Editing a minibinder for a Streptomyces VOC family protein

The target is a VOC family protein from an unclassified Streptomyces.

Target sequence: MTILKTYARLWTDDLDRALPLLEQLTGEQPHLRLAFHTVGLAAIGDFLVIAGPAEERAKYSHASATVVVEDLDALQAALVSAEATITTPVTDGPTGRFLYARHADGAGVEYVEWNPELVRRLIRA

Starting binder: SPPPTLEEQQRFIRVYLRTLDLLEEHGLSTDAFRRRATPERMREIAEVYERSAARGDYRELFEFVQ

Here is the predicted structure of the unmutated complex.
Amino acid sequence: MTILKTYARLWTDDLDRALPLLEQLTGEQPHLRLAFHTVGLAAIGDFLVIAGPAEERAKYSHASATVVVEDLDALQAALVSAEATITTPVTDGPTGRFLYARHADGAGVEYVEWNPELVRRLIRA
Amino acid sequence: SPPPTLEEQQRFIRVYLRTLDLLEEHGLSTDAFRRRATPERMREIAEVYERSAARGDYRELFEFVQ
């Protein structure tokens, strides 16, 4: 269940207006940009920026982080053993399988197992 | 145009990764491509990639993403 990368989530109405500061602060360009349902996503440094109209991005505000893990099934078992609630079951997404959990202390987190090529190219490169 | 389906998003990611590899294999910078590979442009980039792959010549792709 190794944690490979942790993204802090940020929310904005416009990716192009939000990214210049993050590029300056991290010294990096975004390493992955996606459209997902009604929002745009950009991964840059340790940030995941979620962009769209207020009511659309609010659907993702219940989770403060996105955590890339090596083994999602093992991670889910550990979460359940620690009394977390699985709020979104394992689901297929564009980068791999994901779930949402609420930890016993109330923290909301997305956990995602990226396909190996994304890990190799964007995390372990 | 409509939002990409899951299958289209997976295709766009594969094209994105392959294009990064191709640029590097040819000694080209990936900086401009990573900036231009926005969700809005990925359908067009994927089309250019696919016709380039079919003919075995990536010069059009390199020009398009630079």

Every structure and every change in binding described here is a computed prediction, and none has been measured.

1. Is F33L harmful or helpful to the starting binder, the first working design? Prediction: harmful, apparently. Neither side chain at this binder loop position makes lasting contact with the target, so the effect is probably indirect. Binder R34 comes near the like-charged target R121, and binder P39 loses touch with target R33.

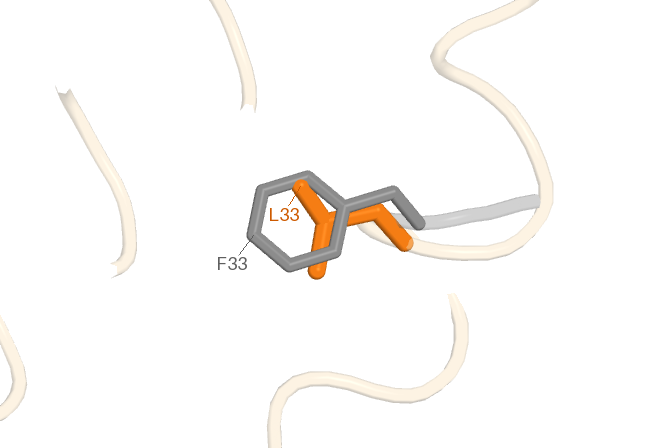
Binder edit F33L, with the old side chain gray and the new one orange; target residues are blue in these close-ups, but none is near enough to appear here. Dashes in these pictures mark polar contacts in a single prediction; the discussion ignores those that don't recur across predictions.

2. Verdict on I13P, Y16S and R34W together? Prediction: strongly detrimental. In the working design's first helix, I13 rests against target L34, P94, T95 and L118, while Y16 hydrogen-bonds to the backbone of target H31 and leans on L32. Binder R34 only grazes the target. The mutant has no reliable placement. Proline disrupts helices and serine lacks tyrosine's reach, but no single edit can be blamed.

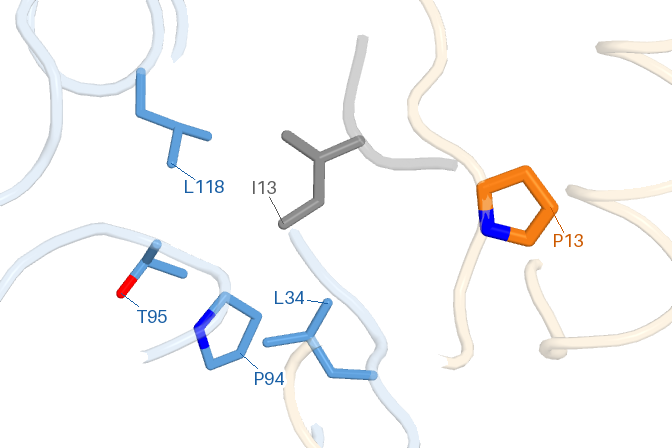
I13P overlaid on the earlier design's pose, with target L34, P94, T95 and L118.

3. How does R35Q look for binding? Prediction: unremarkable, with binding about unchanged. Binder R35, in a loop, lies against target Q29; glutamine instead makes a backbone hydrogen bond with target R33. The arginine seems dispensable, and the working design stays as it is.

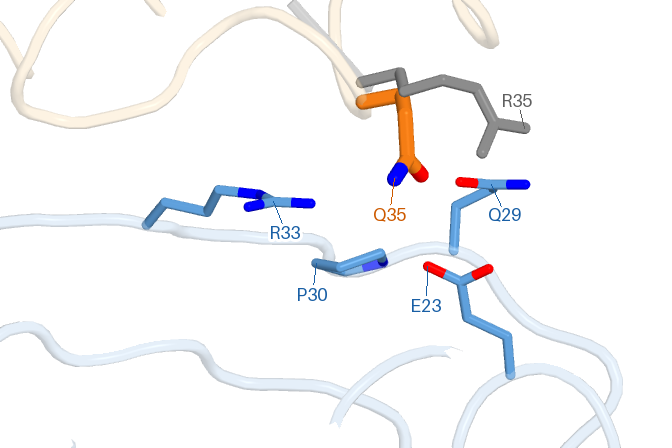
R35Q with target E23, Q29, P30 and R33.

4. Are L6I, I13K and L20E harmful or helpful? Prediction: very harmful, apparently. All sit in the binder's first helix, where L6 covers target D92, G93 and P94, I13 fills a largely nonpolar patch, and L20 lies along target R121. The mutant cannot be placed with confidence. Burying lysine's charge is a plausible cost, though it is not tested alone.

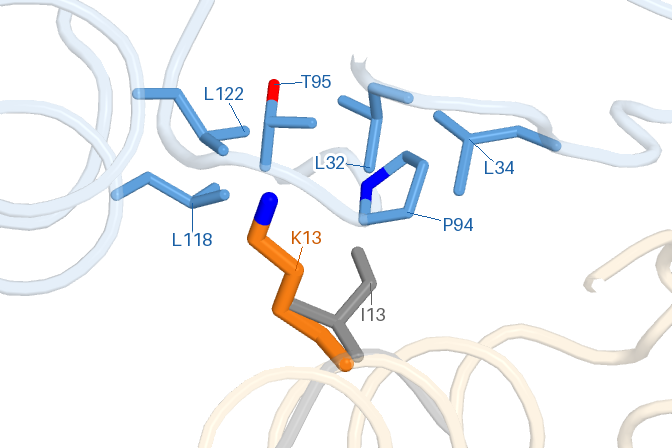
I13K overlaid on the earlier design's pose, with target L32, L34, P94, T95, L118 and L122.

5. Verdict on E24R? Prediction: strongly detrimental. Binder E24, in the first helix, forms a salt bridge with target R121. Arginine puts a positive charge there instead, so attraction presumably becomes repulsion. Binder Y16 also leaves target L32 and moves its hydrogen bond from the backbone of target H31 to that of P30.

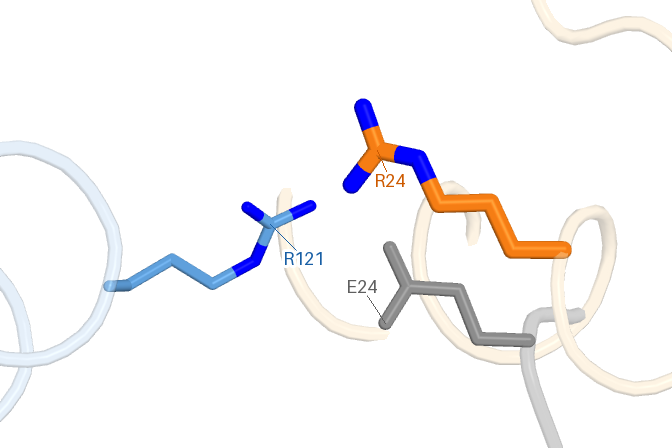
E24R with target R121.

6. How do L6E, Q9R and L17M look for binding? Prediction: very poor; binding deteriorates sharply. Originally, binder L6 and Q9 both meet target P94, and binder L17 touches target E117, L118 and R121. No dependable binding mode emerges for the mutant. New charges around a nonpolar proline may be unwelcome, but the edits cannot be separated.

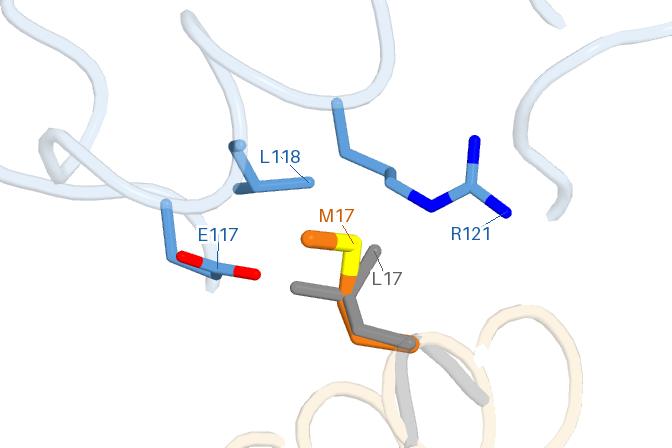
L17M overlaid on the earlier design's pose, with target E117, L118 and R121.

7. Are L6N, I13V and R35N harmful or helpful? Prediction: very harmful, apparently. The binder's L6 and I13 both touch target P94, and its R35 touches target Q29. The mutant's position is uncertain. Making position 6 polar while shortening position 13 may remove too much nonpolar surface.

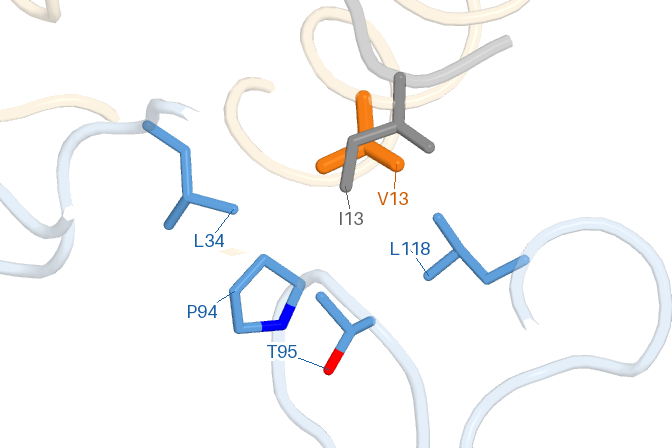
I13V with target L34, P94, T95 and L118.

8. Verdict on P3V, Q9R and T38R? Prediction: strongly detrimental. Beforehand, binder P3 just brushes target H37, Q9 meets target A35 and P94, and T38 sits against target R33. The mutant finds no convincing fit. An arginine at binder position 38 could repel target R33, though Q9R, shared with mutant 6, is also a suspect.

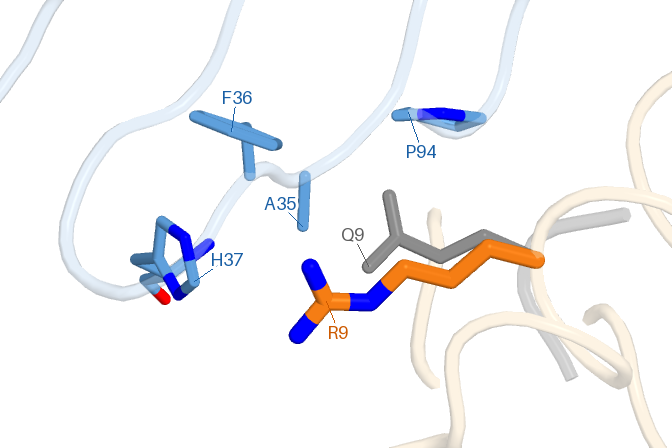
Q9R with target A35, F36, H37 and P94.

9. How does D21E look for binding? Prediction: poor; binding deteriorates. Binder D21, in the first helix, pairs with target R121 but lies near the like-charged target E117. Glutamate keeps the salt bridge and escapes E117, yet binder P4 and T38 lose their contacts with target A35 and R33, and binder Y16 loses its bond to target H31. The longer side chain may unsettle the wider fit.

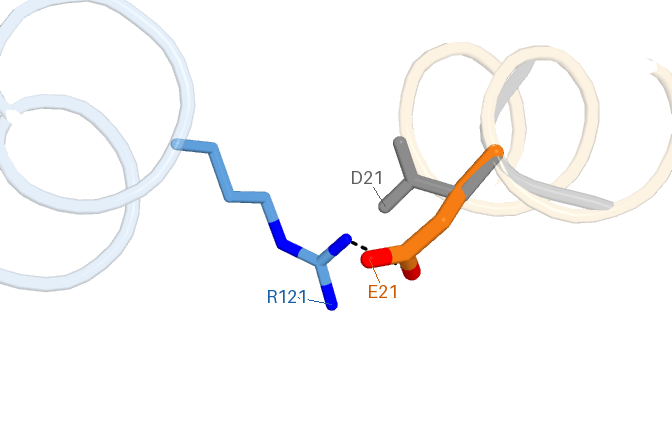
D21E with target R121, the old binder overlaid on the new pose.

10. Are P4Y, I13F and P39E harmful or helpful? Prediction: very harmful, apparently. In the working design, P4 and P39, the latter in the second helix, both touch target A35, and I13 nestles against target L34 and P94. The mutant has no trustworthy pose. Bulkier rings and a new charge may all fit badly, but their shares are unknown.

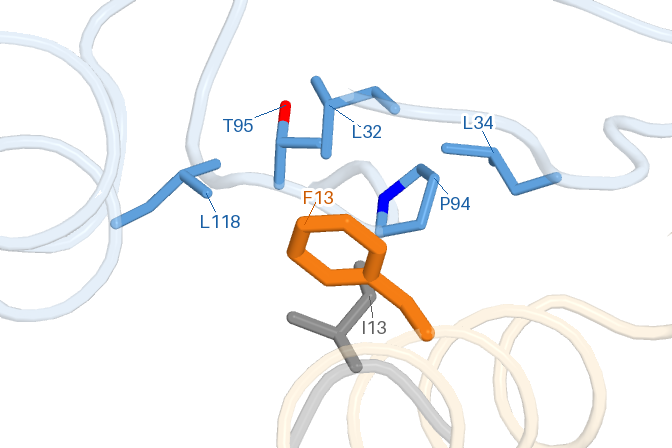
I13F with target L32, L34, P94, T95 and L118.

11. Verdict on Q9M, L17V and D31N? Prediction: beneficial, and this mutant becomes the working design. Binder M9 keeps target P94 and trades A35 for F36, an aromatic partner well suited to methionine. The smaller V17 retains target E117 and R121 but lets go of L118. Binder position 31 only skims target Q29, before and after, and binder Q10 gains a hydrogen bond to the backbone of target G93. The credit belongs to the set.

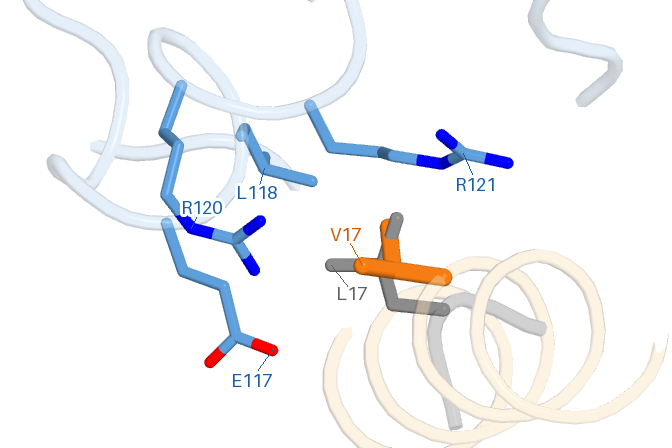
L17V with target E117, L118, R120 and R121.

12. How do V17L, N31D and A37N look for binding? Prediction: very poor; binding deteriorates sharply. Binder position 17 keeps target R121 but swaps E117 for L32 and L122. Binder D31 hydrogen-bonds to target Q29, and position 37 remains marginal. Meanwhile, binder Y16 loses its bond to target H31, and binder P39 leaves target R33. Either the reversions or the new asparagine could be responsible.

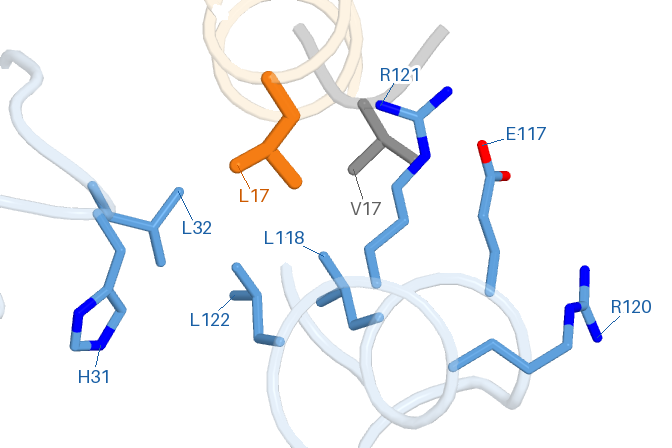
V17L with target H31, L32, E117, L118, R120, R121 and L122.

13. Is I13Q harmful or helpful? Prediction: neither, apparently, but the binder sits differently. Where isoleucine touches target L34, P94 and L118, glutamine lies against target A18 and L22 and hydrogen-bonds to the A18 backbone. This does not show that the original patch accepts glutamine, and the edit is not kept.

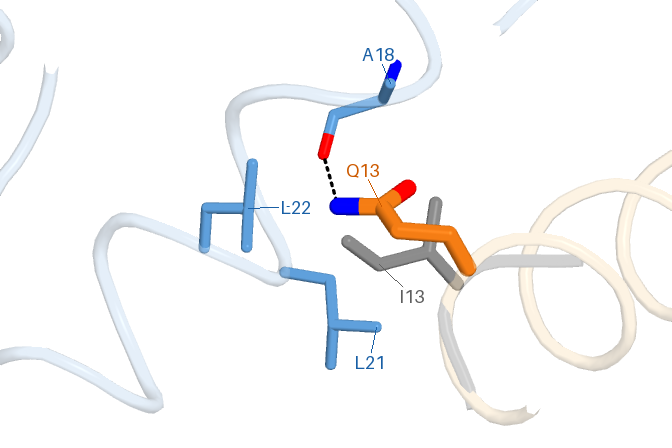
I13Q with target A18, L21 and L22, the old binder overlaid on the new pose.

14. Verdict on P4V? Prediction: detrimental. Binder P4, in the opening loop, rests on target A35, which valine hardly reaches. Binder Q10 also loses its hydrogen bond to target G93. Proline's rigid ring may help hold this end in place.

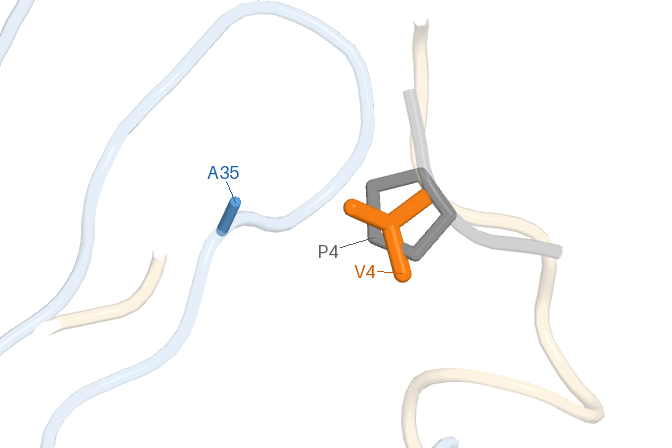
P4V with target A35.

15. How does I13T look for binding? Prediction: very poor; binding deteriorates sharply. Threonine keeps target L118 and hydrogen-bonds to the backbone of P94, but gives up isoleucine's nonpolar contact with L34 and P94. Binder L6 slips off target P94 too. The new bond seems a poor exchange for that packing.

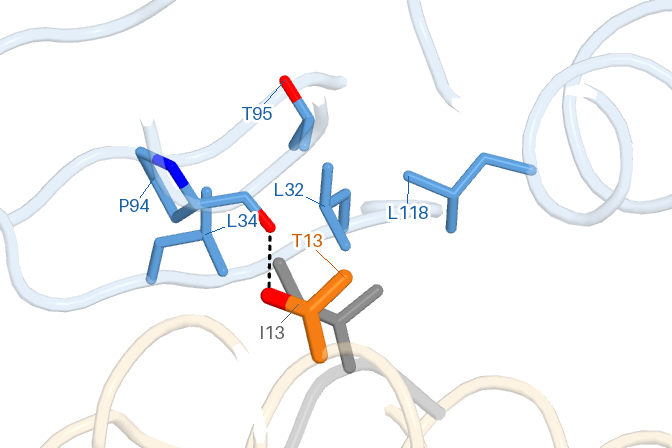
I13T with target L32, L34, P94, T95 and L118.

16. Is R34D harmful or helpful? Prediction: very helpful, apparently, and it joins the working design. Binder R34, in the loop, touches target Q29 but sits near the positive target R121. Aspartate makes no lasting contact, so relief of repulsion is a likely explanation. Binder P3, F12 and I13 gain contact with target H37, L34 and L32 respectively, while binder P39 leaves target R33 and L34.

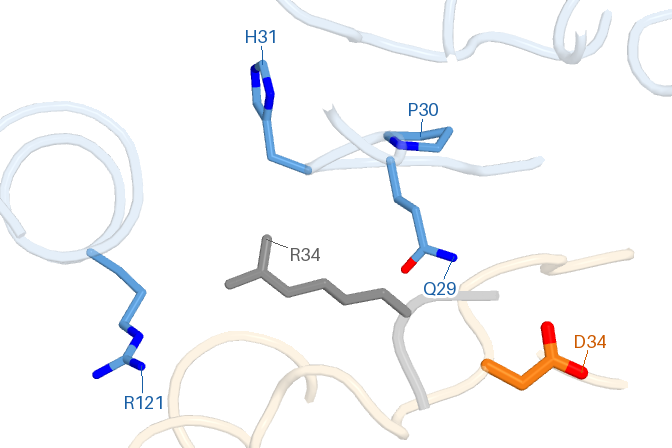
R34D with target Q29, P30, H31 and R121.

17. Verdict on V17Q? Prediction: detrimental. Binder V17 now lies against target E117, L118 and R121. With glutamine, the binder adopts another pose, in which this residue hydrogen-bonds to target T12 and R17. A polar tip may suit the original spot less well than compact, nonpolar valine.

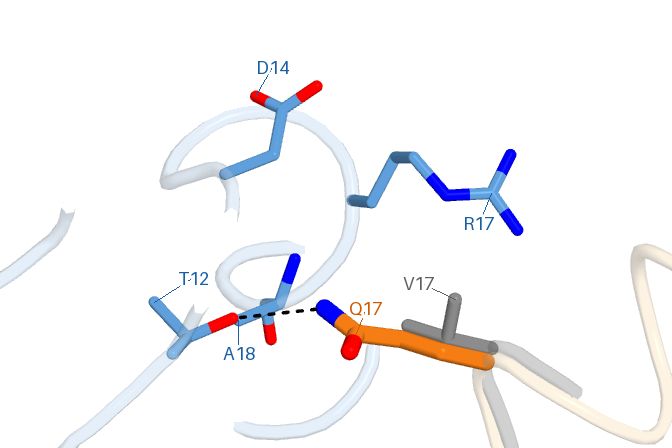
V17Q with target T12, D14, R17 and A18, the old binder overlaid on the new pose.

18. How does I13Y look for binding? Prediction: very poor; binding deteriorates sharply. Tyrosine keeps target L32 and T95 and reaches L34, but loses isoleucine's hold on P94 and L118. The binder shifts, and its P3, P4 and F12 come away from target H37, A35 and L34. The ring is probably too bulky for this spot.

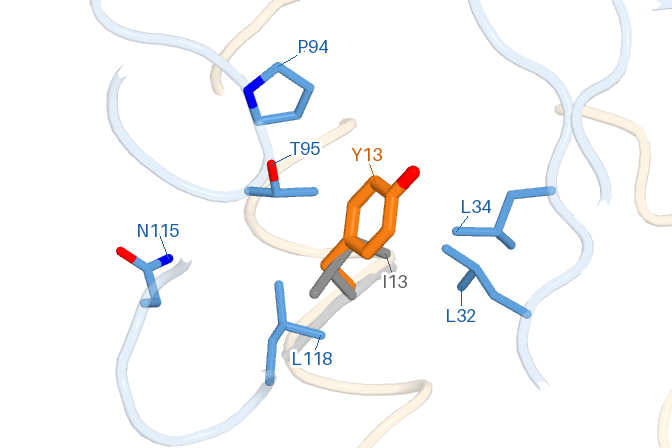
I13Y with target L32, L34, P94, T95, N115 and L118.

19. Is P39W harmful or helpful? Prediction: very harmful, apparently. Binder P39, in the second helix, sits against target A35. Tryptophan instead meets target L25, with the binder in a different pose, which suggests the original site lacks room for it.

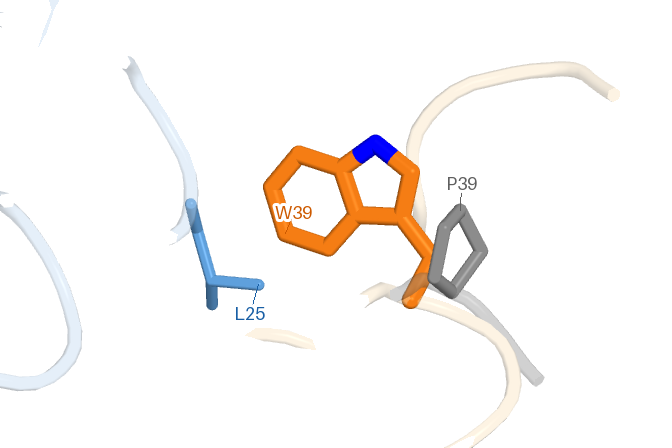
P39W with target L25, the old binder overlaid on the new pose.

The best design is mutant 16, which carries Q9M, L17V, D31N and R34D. It is predicted to bind far better than the starting binder, with a confidently modelled interface.

Final binder: SPPPTLEEMQRFIRVYVRTLDLLEEHGLSTNAFDRRATPERMREIAEVYERSAARGDYRELFEFVQ

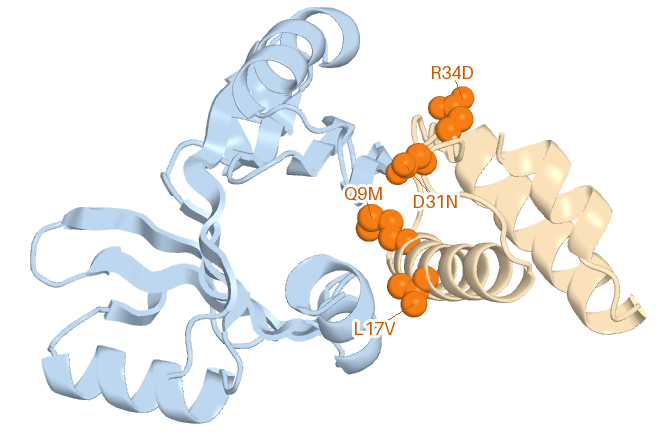
The final complex, with the target pale blue, the binder pale orange and the side chains that differ from the start as orange spheres.

What does this target want from a binder? The predictions favor a helix that lays nonpolar side chains across target L32, L34, F36, P94 and L118. At its center is binder I13, which no tested replacement improves. Around it sit binder L6, M9, F12 and V17, though M9 and V17 show their benefit only as part of a set. Binder Q10 and Y16 add hydrogen bonds to the target backbone at G93 and H31, and compact prolines at binder positions 4 and 39 suit target A35.

Near the target's arginines, the predictions favor acids: binder D21, in preference to glutamate, pairs with target R120 and R121, and binder E24 pairs with R121. Aspartate is also favored over arginine at binder position 34, even without a direct contact. They disfavor positive charge near target R121, bulky rings at binder positions 13 and 39, and trading nonpolar contact at positions 13 and 17 for polar side chains.